# A minibinder on the helical face of RusA

The surface covered by this binder was a mostly helical patch of RusA, a prophage-encoded Holliday junction resolvase from Deinococcus. It ran from a proline flanked by charged residues, past an alanine and a pair of histidines, to a leucine and a glutamine. All structures and binding effects here were computed, and none was measured.

Target sequence: MLSLWIPGEALSLNNAYFNRRGGGRTLTPEGRAFKAHVKHLVLQERPALPARGRLALTLQFHGHWETKAGEPRRRDLSNAVKLLEDALFDALGMDDCRVRALSVTATQSDTPGMFVRLETI

Starting binder, 63 residues: MILSAEISKEEGWAIISFIDGKNIVTSFAARNDDGSVEVEVYSNNAELAKELKKALKEALESQ

This is the structural model for those sequences.
Amino acid sequence: MLSLWIPGEALSLNNAYFNRRGGGRTLTPEGRAFKAHVKHLVLQERPALPARGRLALTLQFHGHWETKAGEPRRRDLSNAVKLLEDALFDALGMDDCRVRALSVTATQSDTPGMFVRLETI
Amino acid sequence: MILSAEISKEEGWAIISFIDGKNIVTSFAARNDDGSVEVEVYSNNAELAKELKKALKEALESQ
């Protein structure tokens, strides 16, 4: 199981990659830094997960998801999920196709961070 | 202890990750074409990240 709090604002997939002409994408320096941050925190936890089988992934995004008026900001949760998932599974050296249950929330908070739980089903 | 360092002179950015005691830090700095500086610091210690971000930005802007 992995259970981890990652301090800091989520980074959108759109800010972590740019598209090359003719297809494909390249990490921006911000994307590189974000993935390094995730990797170092994941490796410090020393997670013990089986090499095979199904996984349940829980993601909770805390931060500035609402305007001061309480309206949803123009931030796509799915883009934040994709980047964090990419960063997690790159850090673990695992294939994210093993995820068969996914739970995601975004919550307004003055303390930005991302909660991650990864466990066997 | 230094965990990793990456530098691109061509693109004008650097990323350094290190451990200081229990603190794990990843810093990012870039100089844009207009001369402005971008700095971001990630850490499991939020106060350290805030202080280091401010210090790096001030130091780079003074150049």
């Amino acid at each position: 199981m992995l259970s981890l709090w990652i301090p800091g604002e989520a980074l959108s997939l759109n800010n972590a990659y740019f598209n090359r002409r003719g297809g494909g994408r390249t990490l921006t320096p911000e994307g590189r830094a974000f993935k390094a941050h995730v990797k170092h925190l994941v490796l410090q936890e020393r997670p013990a997960l089986p090499a095979r089988g199904r996984l349940a992934l829980t993601l909770q995004f805390h931060g500035h998801w609402e305007t001061k008026a309480g309206e949803p900001r123009r931030r796509d949760l799915s883009n934040a999920v994709k980047l964090l998932e990419d960063a997690l599974f790159d850090a673990l050296g695992m294939d994210d196709c093993r995820v068969r249950a996914l739970s995601v929330t975004a919550t307004q908070s003055d303390t930005p961070g991302m909660f991650v739980r990864l466990e066997t089903i | 202890m230094i965990l990793s360092a990456e530098i691109s002179k061509e693109e004008g950015w650097a990323i350094i990750s290190f451990i200081d005691g229990k603190n794990i830090v990843t810093s990012f700095a870039a100089r844009n074409d207009d001369g402005s500086v971008e700095v971001e610091v990630y850490s499991n210690n939020a106060e350290l990240a805030k202080e280091l971000k401010k210090a790096l930005k001030e130091a780079l802007e003074s150049q």

The binder laid four strands across this patch, from target Pro29 and Arg32 at one end to Leu41 and Gln44 at the other. Each round made one or two swaps in the binder and was compared with the baseline, the best design up to that point.

## The sheet's margins and the Gln44 end

Round 1 tried Ile7Val, at a first-strand position with no consistent target contact. Binding held steady, per the model. The valine made no consistent contact either, so the missing methyl group apparently mattered little.

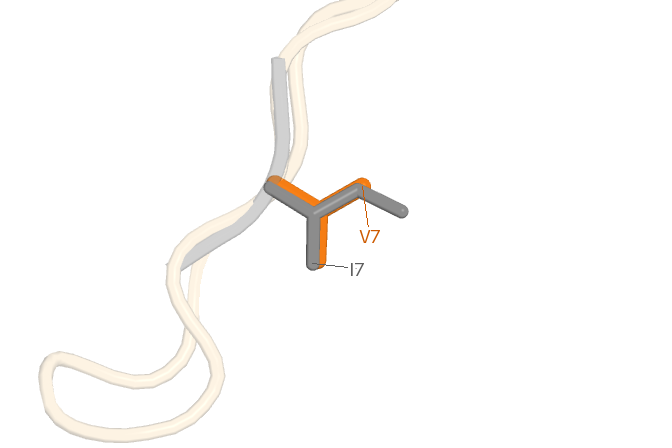
Ile7Val, with the old side chain gray and the new one orange; target residues, blue in these close-ups, are too distant to appear. Only one of the repeated predictions is pictured each time, with dashes for its possible hydrogen bonds; the text counts only contacts that most of the models share.

Round 2 paired Ile24Asn with Ser43Phe. Ile24 had rested on target His40, Leu41 and Gln44, while Ser43 had grazed target Pro7 and His37. With both introduced, binding was predicted to weaken. No reliable pose emerged, perhaps because a hydrophobic contact turned polar or because the new ring lacked room.

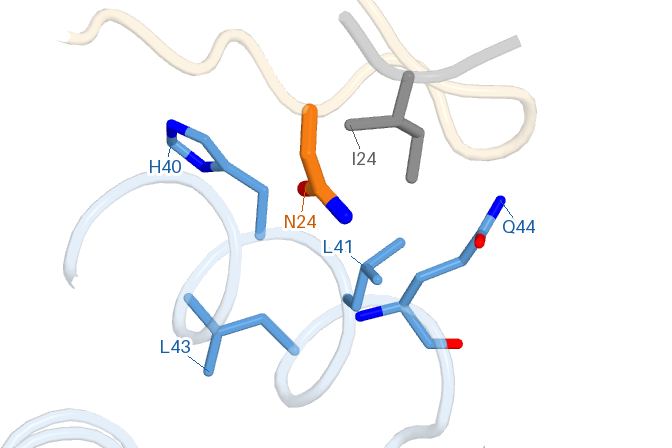
Ile24Asn laid onto the earlier design's pose, with target His40, Leu41, Leu43 and Gln44.

Round 3 brought Ile19Arg to a second-strand position that had no regular target contact. Against RusA, it made for a better predicted binder and became the baseline. Arg19 only brushed target Gln44, but binder Ser4 and Thr26 gained hydrogen bonds to target His40 and His37, respectively. Binder Ile24 shifted from His40 to His37, and Phe28 lost its contact with target Ala33. The gain may have come from this reseating of the sheet more than from the arginine's own contact.

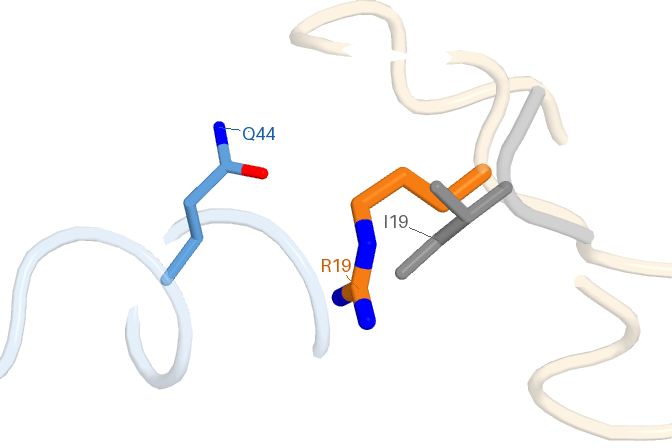
Ile19Arg beside target Gln44.

## Along the target helix

Round 4 tried Glu6Leu, replacing the salt-bridge partner of target Arg32. Binding dropped, per the model, and the binder's placement became uncertain. Leucine cannot pair with a positive charge, which probably explained the loss.

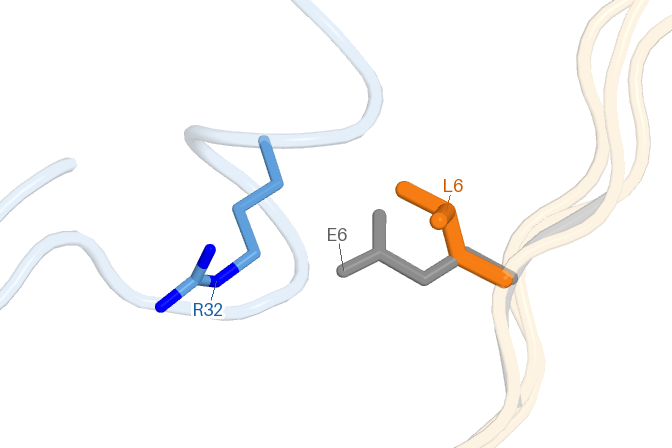
Glu6Leu beside target Arg32.

In round 5, Ser17Gly removed a side chain that lightly touched target Ala36 and His40. Binding was expected to weaken. The variant had no dependable pose; glycine may have loosened the second strand as well as giving up those contacts.

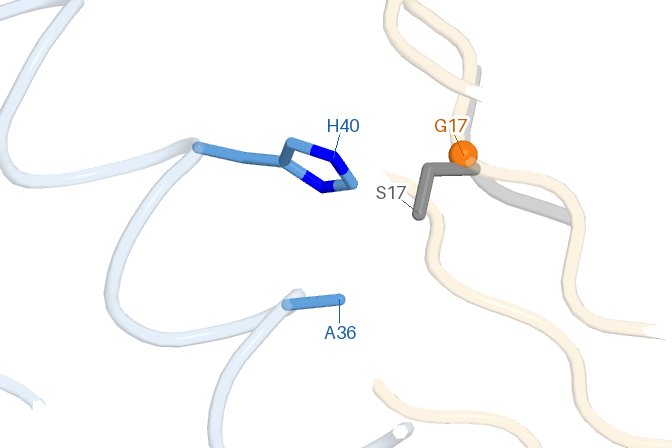
Ser17Gly with target Ala36 and His40.

Round 6 combined Ile24Leu and Val25His. Ile24 had lain against target His37, Leu41 and Gln44, and Val25 had skimmed His37. Together they made for a worse predicted binder, with no settled pose. Both swaps removed beta-branched residues, which suit strands, but their effects could not be separated.

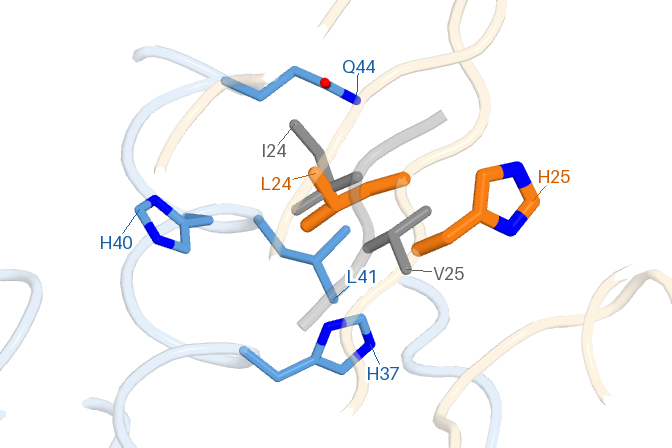
Ile24Leu and Val25His with target His37, His40, Leu41 and Gln44.

## Around target Pro29 and Glu30

Round 7 tried Phe28Gln, where the binder's ring had packed against target Pro29 and Glu30. Modelled binding dropped, and the pose was unresolved. A polar amide was probably a poor cover for the nonpolar proline ring.

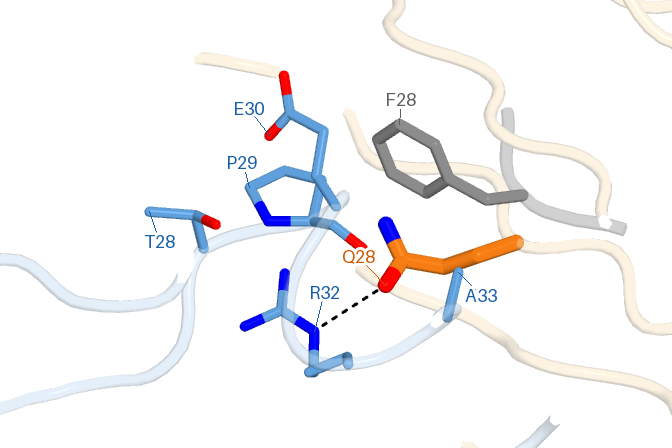
Phe28Gln with target Thr28, Pro29, Glu30, Arg32 and Ala33.

Round 8 replaced the same ring through Phe28Glu. This time binding was predicted to weaken sharply, again without a reliable pose. Beyond the lost hydrophobic surface, a negative charge near target Glu30 may have added repulsion.

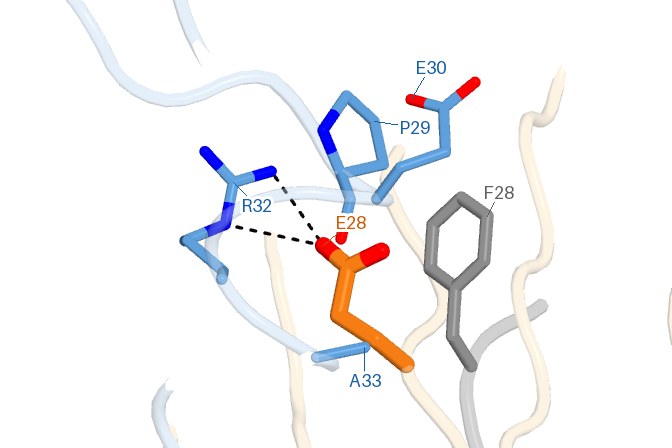
Phe28Glu with target Pro29, Glu30, Arg32 and Ala33.

Round 9 exchanged that ring for an aliphatic side chain with Phe28Leu. The swap made for a better binder in the prediction and joined the baseline. Leu28 kept target Pro29 and Glu30 and also reached Ala33, while binder Glu38 replaced binder Glu40 as the like charge near target Glu30. A smaller nonpolar side chain seemed to fit this spot more comfortably.

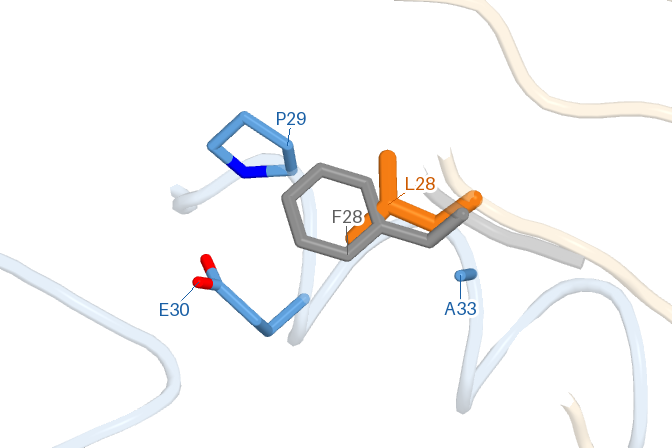
Phe28Leu with target Pro29, Glu30 and Ala33.

Round 10 tried Leu28Tyr on the leucine that covered target Pro29, Glu30 and Ala33. Binding fell, per the model. Tyr28 retained Pro29 and Glu30 but missed Ala33, and binder Glu40 again replaced Glu38 near target Glu30. The return to a phenylalanine-like arrangement suggested that aromatic bulk suited the position less well than leucine.

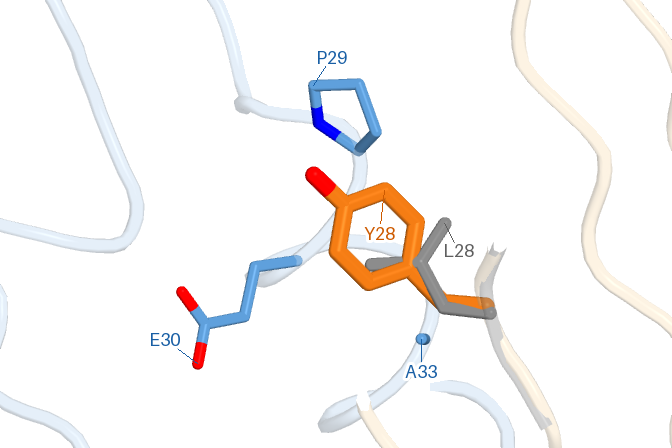
Leu28Tyr with target Pro29, Glu30 and Ala33.

Round 11 introduced Glu6Gln and Ile15Met. Glu6 had formed the salt bridge to target Arg32, and Ile15 had packed on Arg32 and Ala33. Binding was expected to weaken greatly, and no trustworthy pose remained. Losing the charge was a plausible cause, as in round 4, though the more flexible methionine could also have contributed.

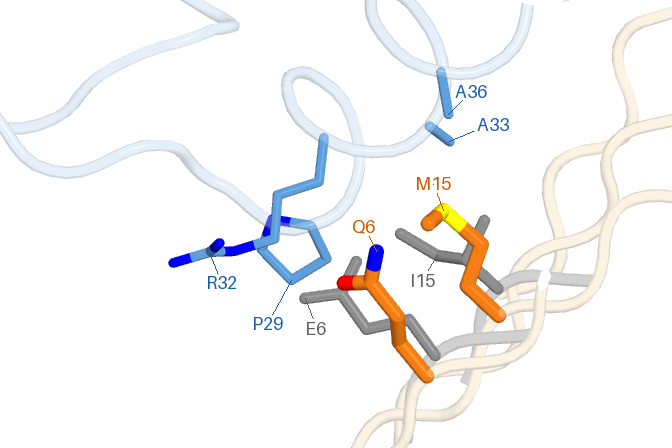
Glu6Gln and Ile15Met with target Pro29, Arg32, Ala33 and Ala36.

## The loop by Gln44 and the middle of the patch

In round 12, Lys22Glu reversed the charge of a loop residue that had just reached target Gln44. It made for an essentially unchanged predicted binder and was not kept. Glu22 touched Gln44 just as lightly, so charge appeared unimportant there. Binder Leu28 lost target Ala33 at no evident cost.

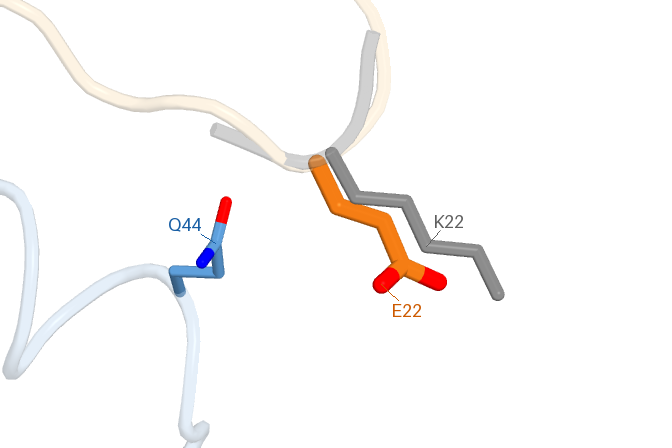
Lys22Glu beside target Gln44.

Round 13 tried Ala30Glu with Tyr42Phe. Binder Ala30 had made no lasting contact, whereas Tyr42 had sat on target Ala33, Phe34 and His37. Binding rose, per the model, and both swaps entered the baseline. Phe42 kept the tyrosine's partners, the new binder Glu30 packed on target Pro29, and binder Glu38 no longer lay close to target Glu30. Added packing, relieved repulsion or shedding a hydroxyl beside nonpolar residues might have helped; neither swap was tested alone.

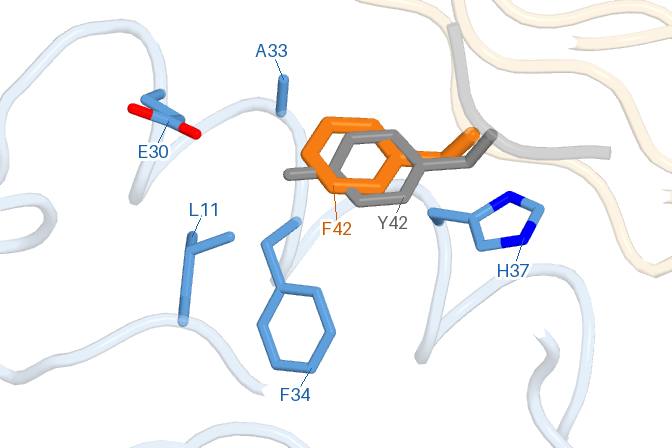
Tyr42Phe with target Leu11, Glu30, Ala33, Phe34 and His37.

## Around target His37, His40 and Leu41

Round 14 introduced Ile24Gly, removing the side chain that spanned target His37, Leu41 and Gln44. Binding was predicted to weaken severely, with no credible pose. Glycine probably left this hydrophobic patch uncovered and made the third strand less stable.

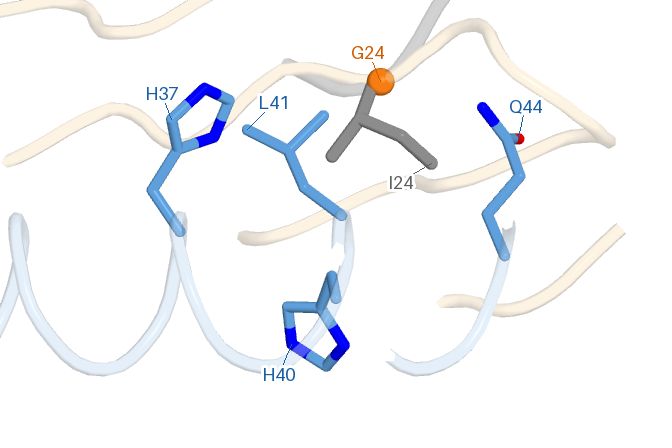
Ile24Gly laid onto the earlier design's pose, with target His37, His40, Leu41 and Gln44.

Round 15 made the small change Ser4Thr, at a serine hydrogen-bonded to target His40. It made for a far worse predicted binder that could not be placed reliably. Threonine retains a hydroxyl, so its extra methyl may have crowded the site or turned that hydroxyl away.

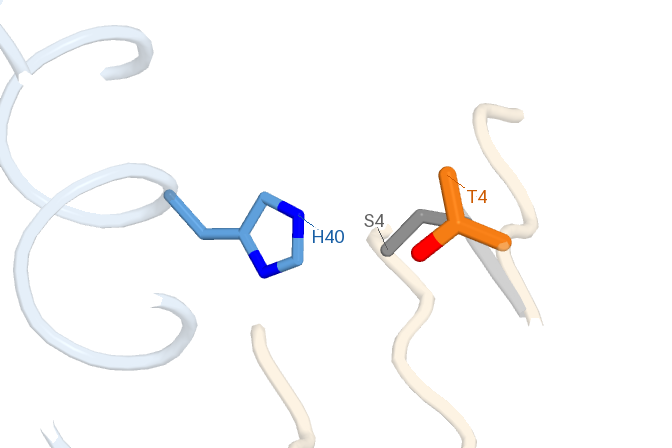
Ser4Thr beside target His40.

Round 16 tried Arg19Asn with Ala46Tyr. Arg19 had brushed target Gln44, and Ala46, in the binder's helix, had no steady partner. Modelled binding dropped steeply, and the pose became indeterminate. The pair may have undone the reseating of round 3 or put too much bulk near target Trp5 and Pro7; the old contacts alone explained little.

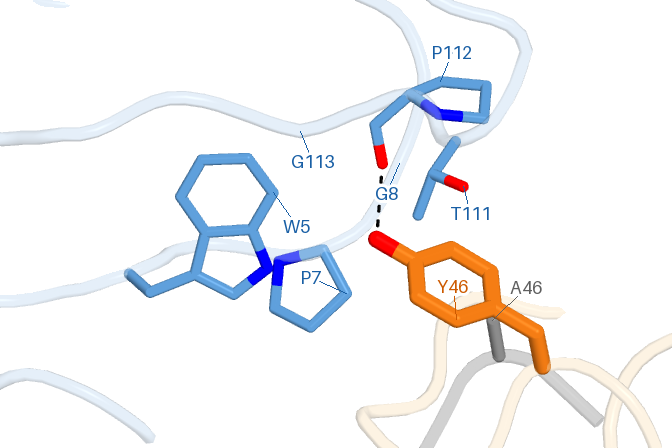
Ala46Tyr with target Trp5, Pro7, Gly8, Thr111, Pro112 and Gly113.

Round 17 combined Ile24Leu with Asn44Phe. Ile24 had covered target His37, Leu41 and Gln44, and binder Asn44 had also leaned on Leu41. With these swaps, binding was expected to weaken. Leu24 touched target His37, His40 and Leu41 but not Gln44, Phe44 met target Trp5 instead of Leu41, and binder Lys22 lost a backbone hydrogen bond to Gln44. The new aromatic contact apparently did not offset the looser hold on this end of the helix.

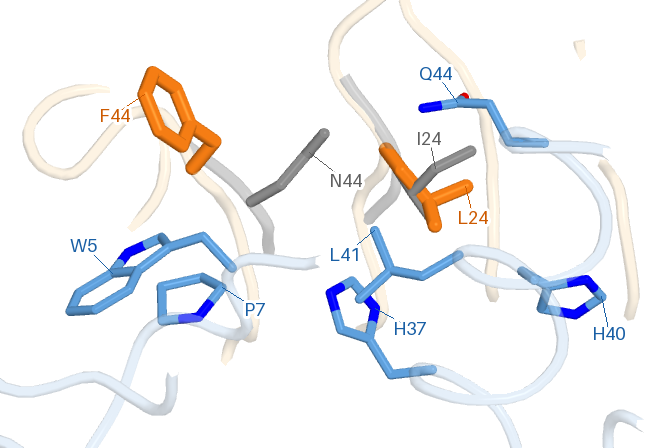
Ile24Leu and Asn44Phe with target Trp5, Pro7, His37, His40, Leu41 and Gln44.

Round 18 paired Thr26His with Ser43Leu. Thr26 had packed on target Ala33 and His37 and hydrogen-bonded to the latter, while Ser43 had grazed target Pro7 and His37. The pair made for a much worse predicted binder with no clear pose. Either larger side chain could have pushed the sheet away from the target helix.

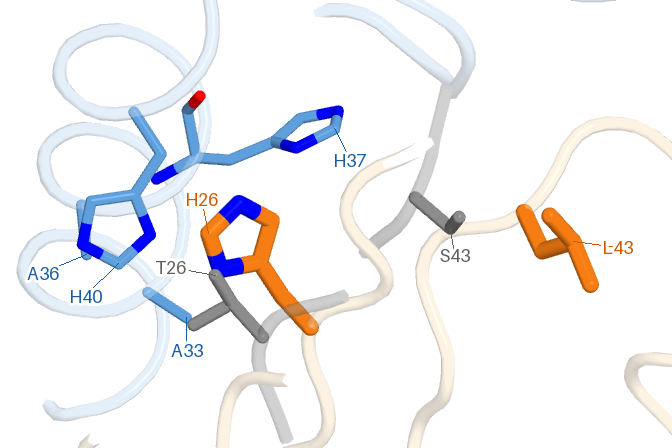
Thr26His and Ser43Leu with target Ala33, Ala36, His37 and His40.

## Outside the contact surface

Round 19 tried Asn23Thr in the third strand and Leu52Tyr in the binder's helix, where neither old residue had a steady target contact. Binding rose, per the model, and both swaps were kept. The new residues stayed off the target too, though binder Ile24 regained target His40 and Leu28 lost target Ala33. The contacts did not clearly explain the gain. Threonine's preference for strands or altered packing within the binder might have contributed.

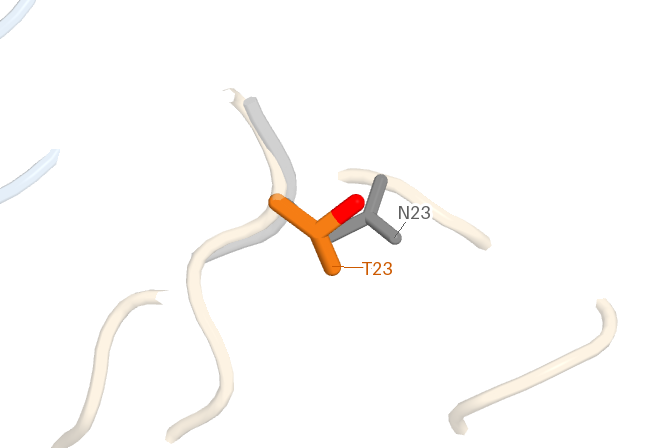
Asn23Thr, with no target residue close enough to be drawn.

## What the RusA surface favored

The best design was that of round 19, carrying Ile19Arg, Asn23Thr, Phe28Leu, Ala30Glu, Tyr42Phe and Leu52Tyr. It was predicted to bind far better than the starting design, and its interface was modelled with confidence.

Final binder: MILSAEISKEEGWAIISFRDGKTIVTSLAERNDDGSVEVEVFSNNAELAKEYKKALKEALESQ

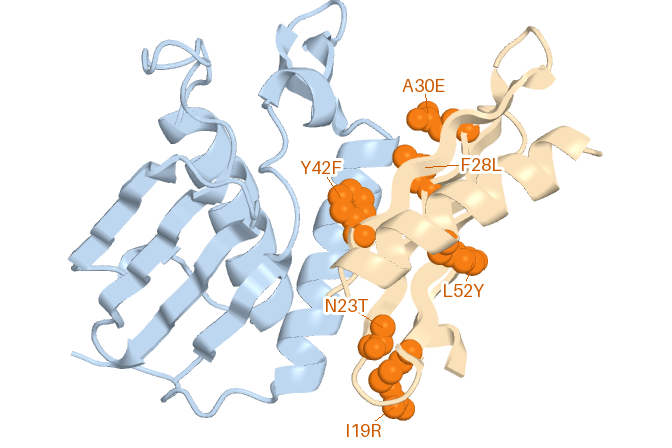
The whole final complex, with the target pale blue, the binder pale orange and the side chains that differ from the start as orange spheres.

At the Pro29 end of the target, the predictions favored a compact hydrophobic residue at binder position 28, where leucine beat both aromatic and polar alternatives. They also favored binder Glu6 opposite target Arg32, with Trp13 and Ile15 packed alongside.

Along the target histidines, they favored small hydroxyl residues on the binder: Ser4 bonded to His40, Ser17 packed against it, and Thr26 bonded to His37. Binder Phe42 covered target Ala33, Phe34 and His37, although its benefit was never separated from that of Ala30Glu. At the Leu41 and Gln44 end, every variant that replaced binder Ile24 had weaker predicted binding. Arginine was preferred to isoleucine at binder position 19, while position 22, which bonded through its backbone, tolerated either charge.

The predictions argued against glycine at binder positions 17 and 24, loss of the charge at 6, an acid at 28 and even a methyl added to Ser4. Bulkier residues at binder positions 26, 43, 44 and 46 also appeared only in designs with weaker predicted binding, but always alongside a second swap, so the case against each was less certain.